The target is a DUF4160 domain-containing protein from Treponema.

Target sequence: MKLPKYYDFKVCGYYLYFTAKCIIEAFHVHASDSKLTEEGAAKFFVKENGGTEIQKKGVLSQKELKIIQKFIKENYKEMYKKWSALSDSGFFTGK

Starting nanobody, numbered sequentially along the chain: QVQLVESGGGLVQAGGSLRLSCAASGRTSSIVLVGWFRQAPGKEREIVGAINWRRGGTYYADSVRGRVTISRDYAQNTVYLQMNSLKPEDTAVYYCAALLVINKGSPDGGRYEEYWGQGTQVTVSS

Here is the predicted structure of the unmutated complex.
């Protein structure tokens, strides 16, 4: 199942999207190039304050990860609205 | 497992309307999401929209926003795609797909399975 992107544009060369597994996990964002696959994608769980916890770096560099985390911090409320329409879960609470 | 059967496709004039149905049978209690997808000749399959099975929350792709509505009938285990203001660009085979969650309580969030219908052709003439 090819899943929805959060946006039609890329952030530092990566689409931001959510996967089938997103529906059953806490709010998170995947970043991948044009293939939108889990294998090379980065995965970020998103906290209520917009902060992120990196669960998987994928093929992304540390600089790229930081750029995406900043974008998420600035836009997470809009992204949450899109994600929460399909999911019964909520923000990542951490530990 | 789940079986999905799409119906309601056909030929319609531009500006017209059409309602597609996706009837689900089998292990429908495990469904968490139903999506509508389409594939035009020579293009990759794309999402049209989706509905959360239990809560009814919807998502629509930007290309169809404002022109389609997804709804569900709980008693009939059926999801509908209402399409209005149809354009020739909407010509495609339309598929429904269901996401099921198995063993939801496990530490990795459970296991999921995807099931697809056979598709129904929609042709929009100018």
């Amino acid at each position: 199942m090819k899943l929805p992107k959060y946006y039609d544009f890329k952030v530092c060369g990566y689409y931001l999207y959510f996967t089938a597994k997103c529906i059953i996990e806490a709010f998170h964002v995947h970043a991948s190039d044009s293939k939108l696959t889990e294998e090379g994608a980065a995965k970020f769980f998103v906290k209520e304050n917009g902060g992120t916890e990196i669960q998987k770096k994928g093929v992304l560099s540390q600089k790229e990860l930081k750029i995406i985390q900043k974008f998420i911090k600035e836009n997470y409320k809009e992204m949450y609205k899109k994600w929460s329409a399909l999911s019964d879960s909520g923000f990542f609470t951490g530990k | 497992q789940v079986q999905l059967v799409e119906s309601g496709g056909g030929l319609v004039q531009a500006g017209g309307s059409l309602r597609l149905s996706c009837a689900a049978s089998g292990r429908t209690s495990s469904i968490v999401l139903v999506g509508w997808f389409r594939q035009a000749p020579g293009k990759e399959r794309e999402i049209v929209g989706a509905i959360n099975w239990r809560r009814g929350g919807t998502y629509y792709a930007d290309s169809v926003r404002g022109r389609v509505t997804i709804s569900r009938d709980y008693a009939q285990n059926t999801v509908y795609l209402q399409m209005n203001s149809l354009k020739p660009e909407d010509t495609a085979v339309y598929y429904c797909a269901a996401l099921l969650v198995i063993n939801k309580g496990s530490p990795d969030g459970g296991r999921y399975e995807e099931y697809w219908g056979q598709g129904t052709q929609v042709t929009v003439s100018s």

All structures and binding effects described here are computed, not measured.

## Trial 1: N52S and V101S

With N52S in CDR2 and V101S in CDR3, the binder is less likely to bind, by the model. In the starting design, N52 hydrogen-bonds to the target's L86 backbone and D88, while V101 rests against target I24. The variant has no reliable pose. Serine may be too short at the first site or too polar at the second.

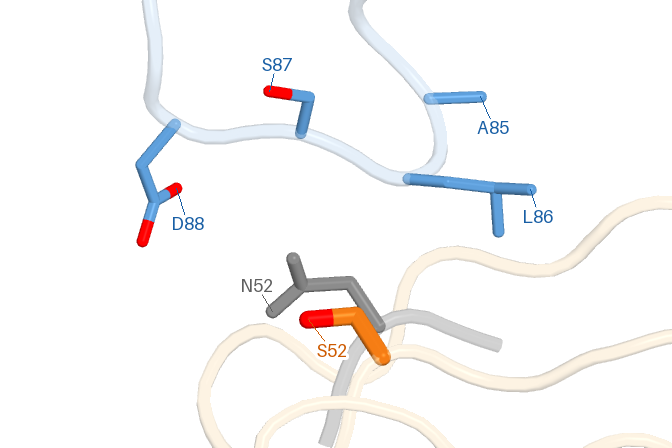
N52S beside target A85, L86, S87 and D88, with the old side chain gray, the new one orange and target residues blue. In every panel, a dashed line is a polar contact in that particular model; some don't hold up in repeat predictions, and the text doesn't count them.

## Trial 2: R55Y

R55Y, in CDR2, leaves the predicted likelihood of binding about the same. Arginine forms a salt bridge with target D88 and a hydrogen bond to the S87 backbone, whereas tyrosine lies against L86, S87 and D88. Binder N52 loses its bond to D88, and binder T58 gains a backbone hydrogen bond with target A85. The gains and losses appear to cancel.

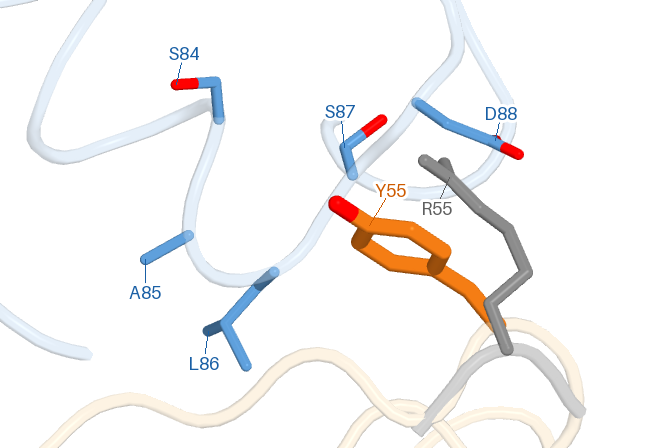
R55Y beside target residues S84 to D88.

## Trial 3: V32I

The CDR1 change V32I makes the binder neither more nor less likely to bind, by the model. Valine only grazes target I23, and isoleucine grazes both I23 and I24, while binder L99 loses its packing against I23. The extra carbon seems to add little.

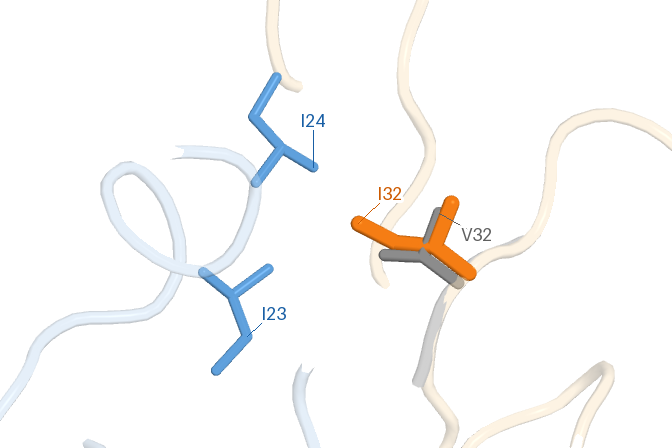
V32I near target I23 and I24.

## Trial 4: A97I and D108Y

Two CDR3 changes, A97I and D108Y, make binding less likely in the model. Both original residues make only faint contact, A97 with target M1 and D108 with target E25. The model cannot place the variant with confidence, so the contacts do not show which larger side chain is responsible.

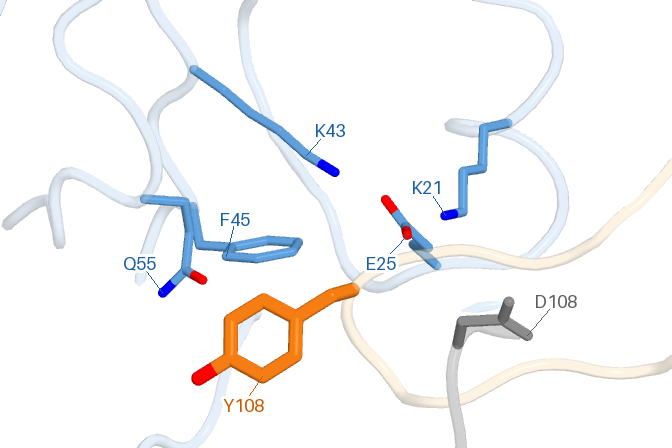
D108Y, laid onto the earlier pose, near target K21, E25, K43, F45 and Q55.

## Trial 5: L33M and I51Y

The binder carrying L33M in CDR1 and I51Y in CDR2 is less likely to bind, by the model. L33 spans the target's hydrophobic M1, I23 and L86, while I51 just brushes L86. No dependable pose emerges. Methionine may fit less well than branched leucine, or tyrosine may disturb CDR2.

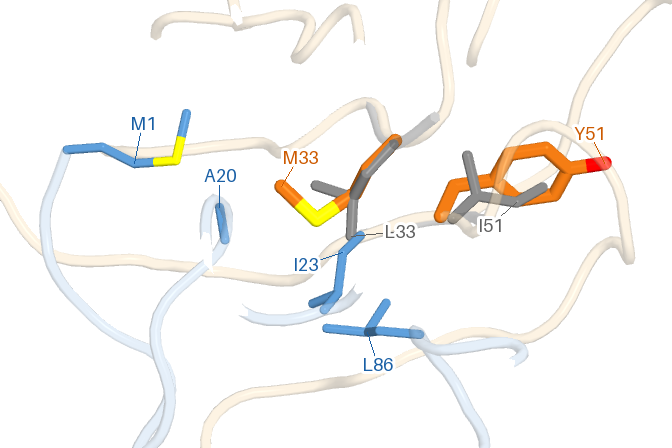
L33M and I51Y with target M1, A20, I23 and L86.

## Trial 6: D108Y

D108Y alone leaves the modelled chance of binding essentially unchanged. Tyrosine trades a faint contact with target E25 for packing against the aromatic F45 and F92, with no evident benefit. Since this change is tolerated, the loss in trial 4 probably comes from A97I or from the combination.

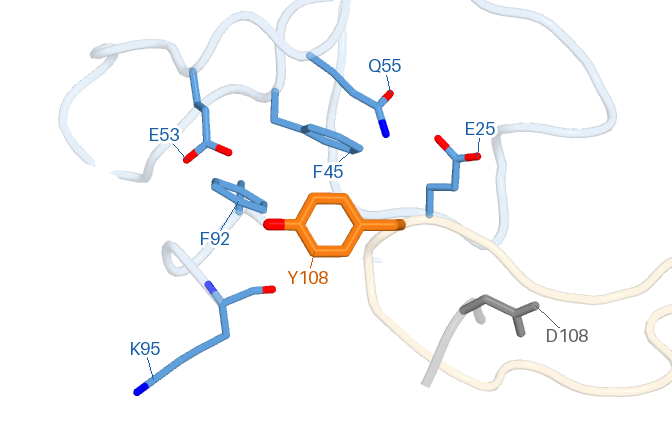
D108Y near target E25, F45, E53, Q55, F92 and K95.

## Trial 7: L33Y and V101L

By the model, L33Y with V101L is less likely to bind than the current lead, which is still the starting design. Both changes enlarge residues that already pack against the target, L33 on M1, I23 and L86, and V101 on I24. The resulting pose is uncertain. Crowding at either site is a plausible cause.

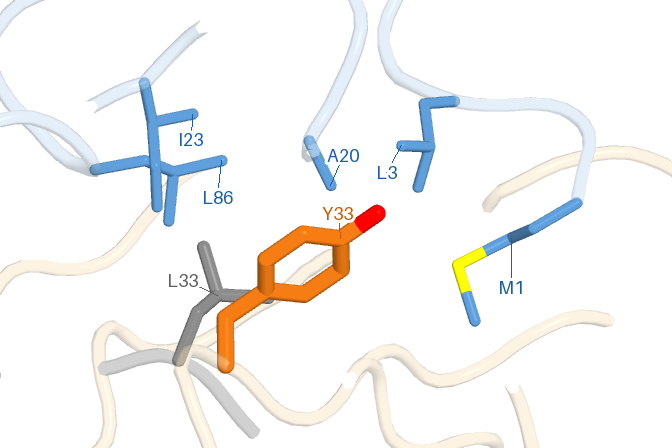
L33Y among target M1, L3, A20, I23 and L86.

## Trial 8: Y112I

Y112I, in CDR3, makes the binder more likely to bind, by the model, and is carried forward. Tyrosine lies against target A20 and K21, while isoleucine keeps K21 and reaches I23 and I24. Binder V101 also gains I23. A compact, branched side chain appears to suit these helical isoleucines, enough to outweigh the loss of binder N52's hydrogen bond to target D88.

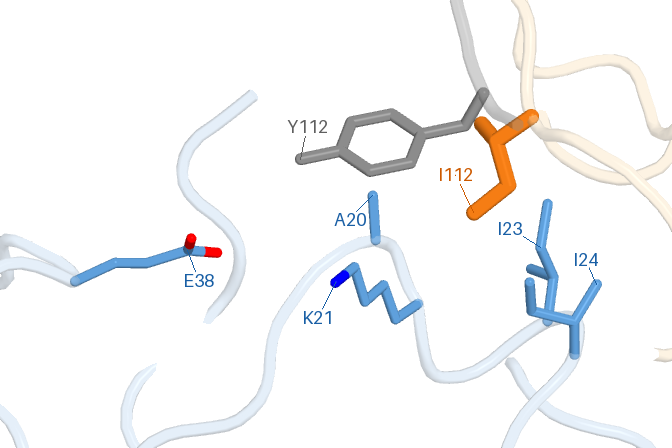
Y112I with target A20, K21, I23, I24 and E38.

## Trial 9: T58G and Y59F

With T58G and Y59F in CDR2, the model finds binding about as likely as for the current lead. Phenylalanine keeps tyrosine's contacts with target P4 and L86, suggesting that the hydroxyl is dispensable. Glycine gives up only a marginal contact with L86, and binder R55 no longer packs against target D88.

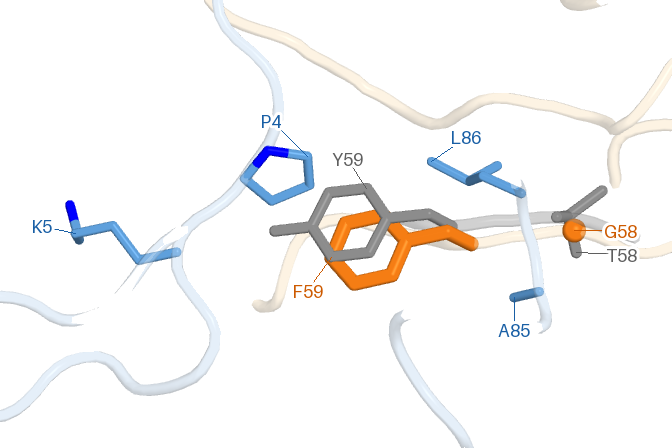
T58G and Y59F near target P4, K5, A85 and L86.

## Trial 10: V32G and L99A

V32G and L99A together make the binder far more likely to bind, by the model, and both enter the current lead. Before the changes, V32 packs against target I23, and L99 against M1, A20 and I23. The smaller residues only skim these partners, while binder L33 gains contact with A20. Removing bulk may let the target helix settle closer, though neither change can be credited alone.

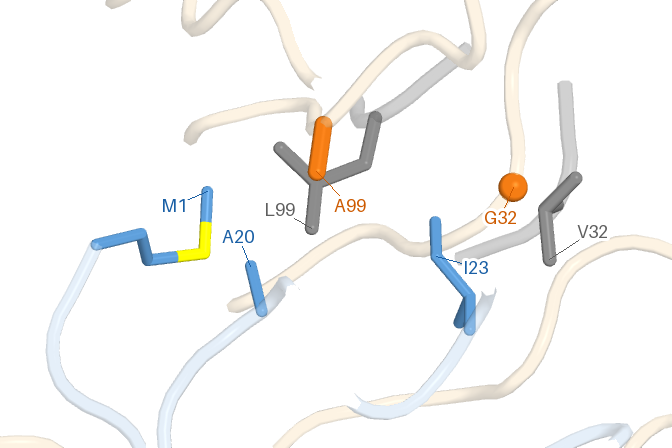
V32G and L99A near target M1, A20 and I23.

## Trial 11: L33Y and R55D

Combining L33Y with R55D makes binding far less likely in the model. In the current lead, L33 contacts target A20, I23 and L86, and R55 pairs with D88 and hydrogen-bonds to the S84 and A85 backbone. The variant cannot be placed reliably. Aspartate would put a negative charge near D88, and tyrosine may crowd the hydrophobic site, so either could contribute.

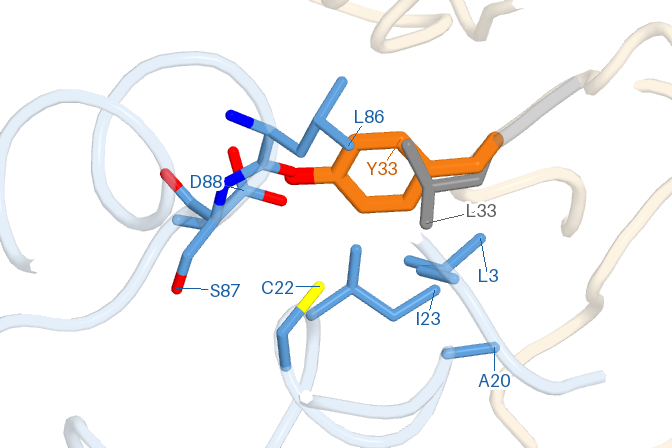
L33Y, laid onto the earlier pose, among target L3, A20, C22, I23 and L86 to D88.

## Trial 12: A50F and E114V

A50F in CDR2 and E114V in CDR3 yield a binder that is less likely to bind, by the model. Phenylalanine extends alanine's contact with target L86 to M1, L3 and P4, but binder framework residue I47 loses P4. Valine still touches M1 but cannot make glutamate's hydrogen bond to its backbone. The ring may displace useful packing, the missing bond may matter, or both.

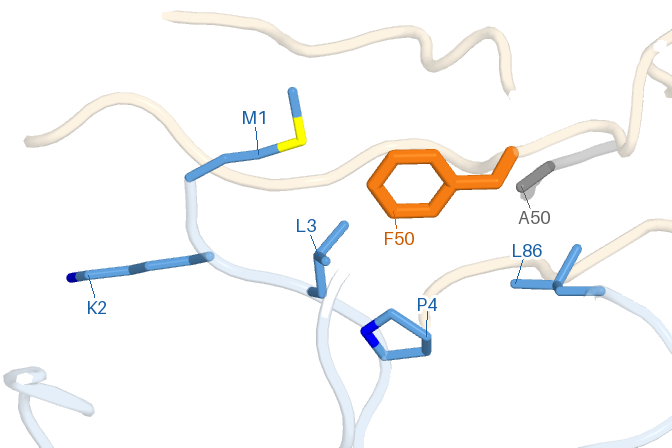
A50F beside target M1, K2, L3, P4 and L86.

## Trial 13: G110R

The CDR3 change G110R has little effect on the predicted likelihood of binding. Glycine scarcely reaches target I24, whereas arginine packs against it and hydrogen-bonds to its backbone. The contacts do not explain why these additions bring no gain.

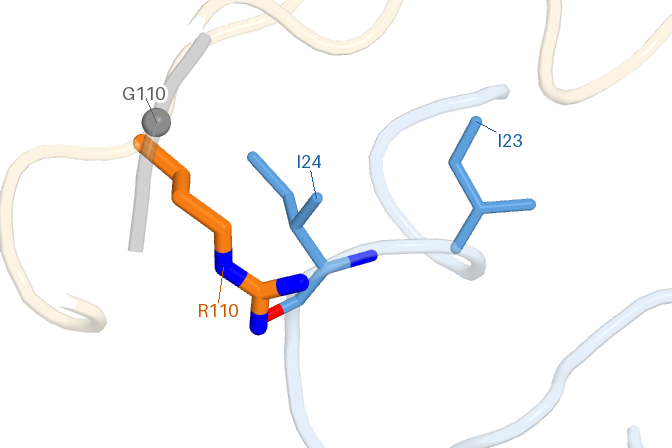
G110R near target I23 and I24.

## Trial 14: N52F

With N52F, the binder is far less likely to bind, by the model. Phenylalanine packs against target I23 and L86 but forfeits asparagine's hydrogen bond to the L86 backbone, and binder L33 loses contact with L86. The site appears to need a polar group of suitable reach, which would also fit the N52S variant of trial 1.

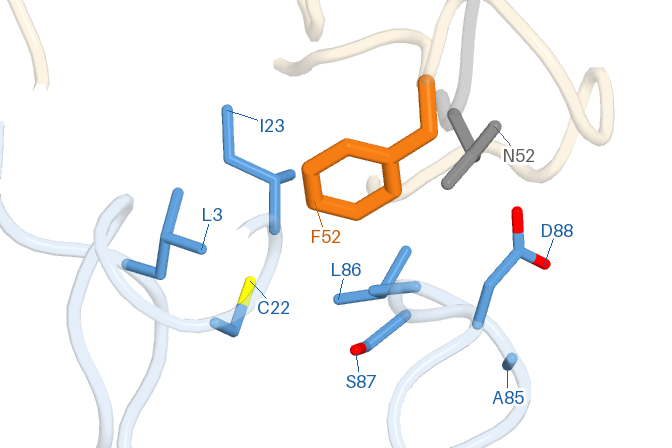
N52F among target L3, C22, I23 and A85 to D88.

## Trial 15: G32M and T58M

The model makes binding far less likely after G32M and T58M. Methionine at 58 touches target A85 and L86 as lightly as threonine does. Methionine at 32 fills the space beside target I23, and binder L33 loses the A20 contact gained in trial 10. Renewed bulk may hold the helix away, although T58M could share the blame.

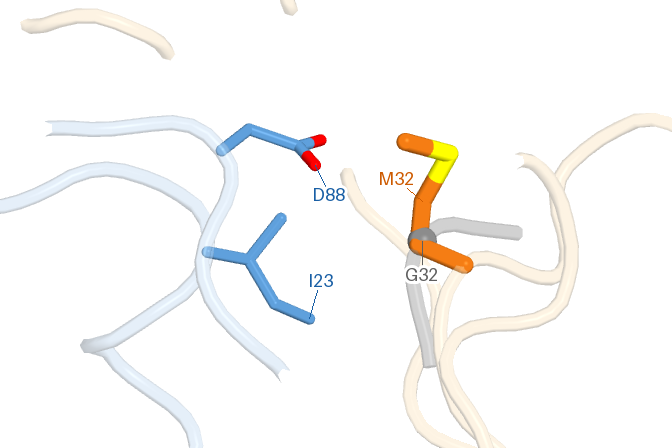
G32M near target I23 and D88.

## Trial 16: V101Y

V101Y is less likely to bind than the current lead, by the model. Valine contacts both target I23 and I24, while tyrosine retains only I24. A small, branched hydrophobic residue seems to fit this pair best, consistent with the paired trials that place serine or leucine here.

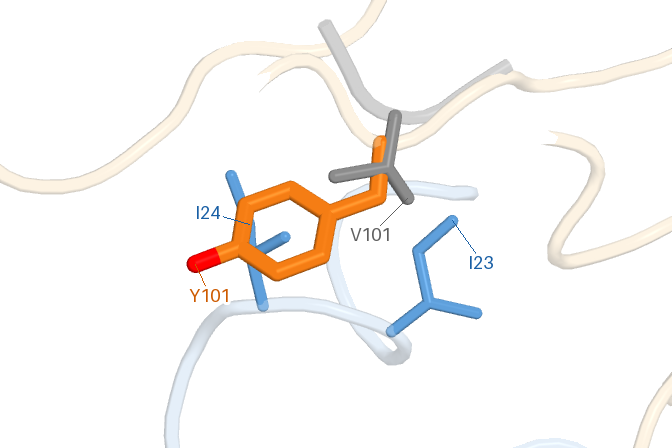
V101Y beside target I23 and I24.

## Trial 17: G57V and R111Y

G57V in CDR2 and R111Y in CDR3 leave the binder far less likely to bind, by the model. Glycine grazes target A85 and L86, and valine packs against A85 alone. Position 111 stays in faint contact with target I24. These small shifts do not explain the loss, though replacing glycine could strain the CDR2 turn.

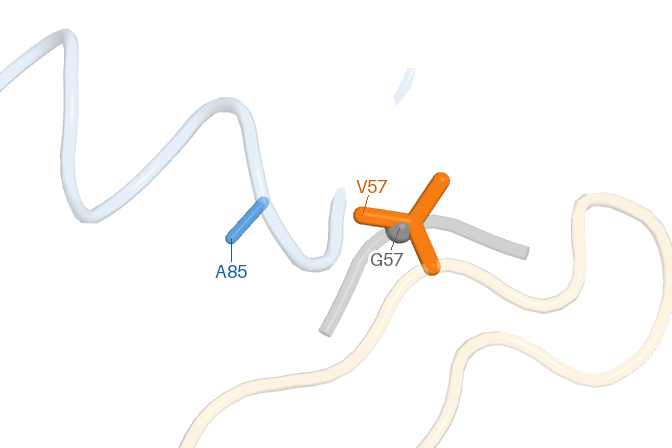
G57V beside target A85.

## Trial 18: Y59V

Y59V makes the binder more likely to bind, by the model, and is kept. Valine touches the same target residues as tyrosine, P4, K82 and L86, while binder L33 loses its contact with L86. The contacts offer no clear reason for the gain. Since phenylalanine, paired with T58G, makes little difference, the smaller size may be what helps.

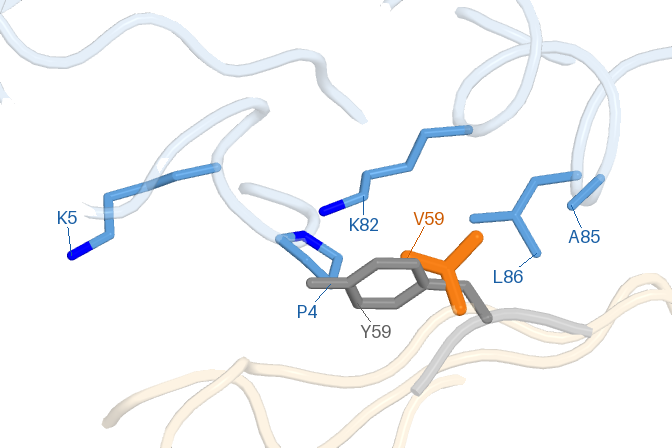
Y59V with target P4, K5, K82, A85 and L86.

## The final design

The best design carries V32G, Y59V, L99A and Y112I. By the model, it is far more likely to bind than the starting nanobody, and its interface is predicted with confidence.

Final sequence: QVQLVESGGGLVQAGGSLRLSCAASGRTSSIGLVGWFRQAPGKEREIVGAINWRRGGTVYADSVRGRVTISRDYAQNTVYLQMNSLKPEDTAVYYCAAALVINKGSPDGGRIEEYWGQGTQVTVSS

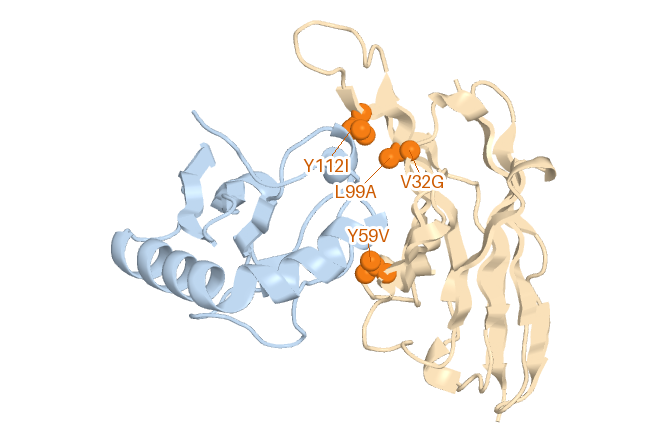
The final complex, with the target pale blue, the binder pale orange and side chains that differ from the start as orange spheres.

## What the predictions favor

The predictions favor compact hydrophobic side chains against the target's A20 to I24 helix. Binder L33 covers target L3, A20 and I23, while V101 and I112 share I23 and I24. Small residues at binder positions 32 and 99, favored as a pair, appear to leave room for this packing.

Around target L86, the preferred binder residues are a small A50, a branched V59 and a polar N52 that bonds to the backbone. Binder R54 and R55 form salt bridges with target D88, although tyrosine is tolerated at 55 in the starting design. At the target's N-terminus, binder F37 and A97 contact M1, I47 covers L3 and P4, and E114 hydrogen-bonds to the M1 backbone. Binder D62 remains near the like-charged target D8, a contact no trial tests.

The clearest changes to avoid are aromatic rings at binder positions 52 and 101. Paired trials also caution, less directly, against extra bulk at 32, 33, 50, 57 and 97, a negative charge at 55, and loss of the hydrogen bond at 114. New contacts from positions 108 and 110 bring no predicted gain, and every retained change makes a side chain smaller.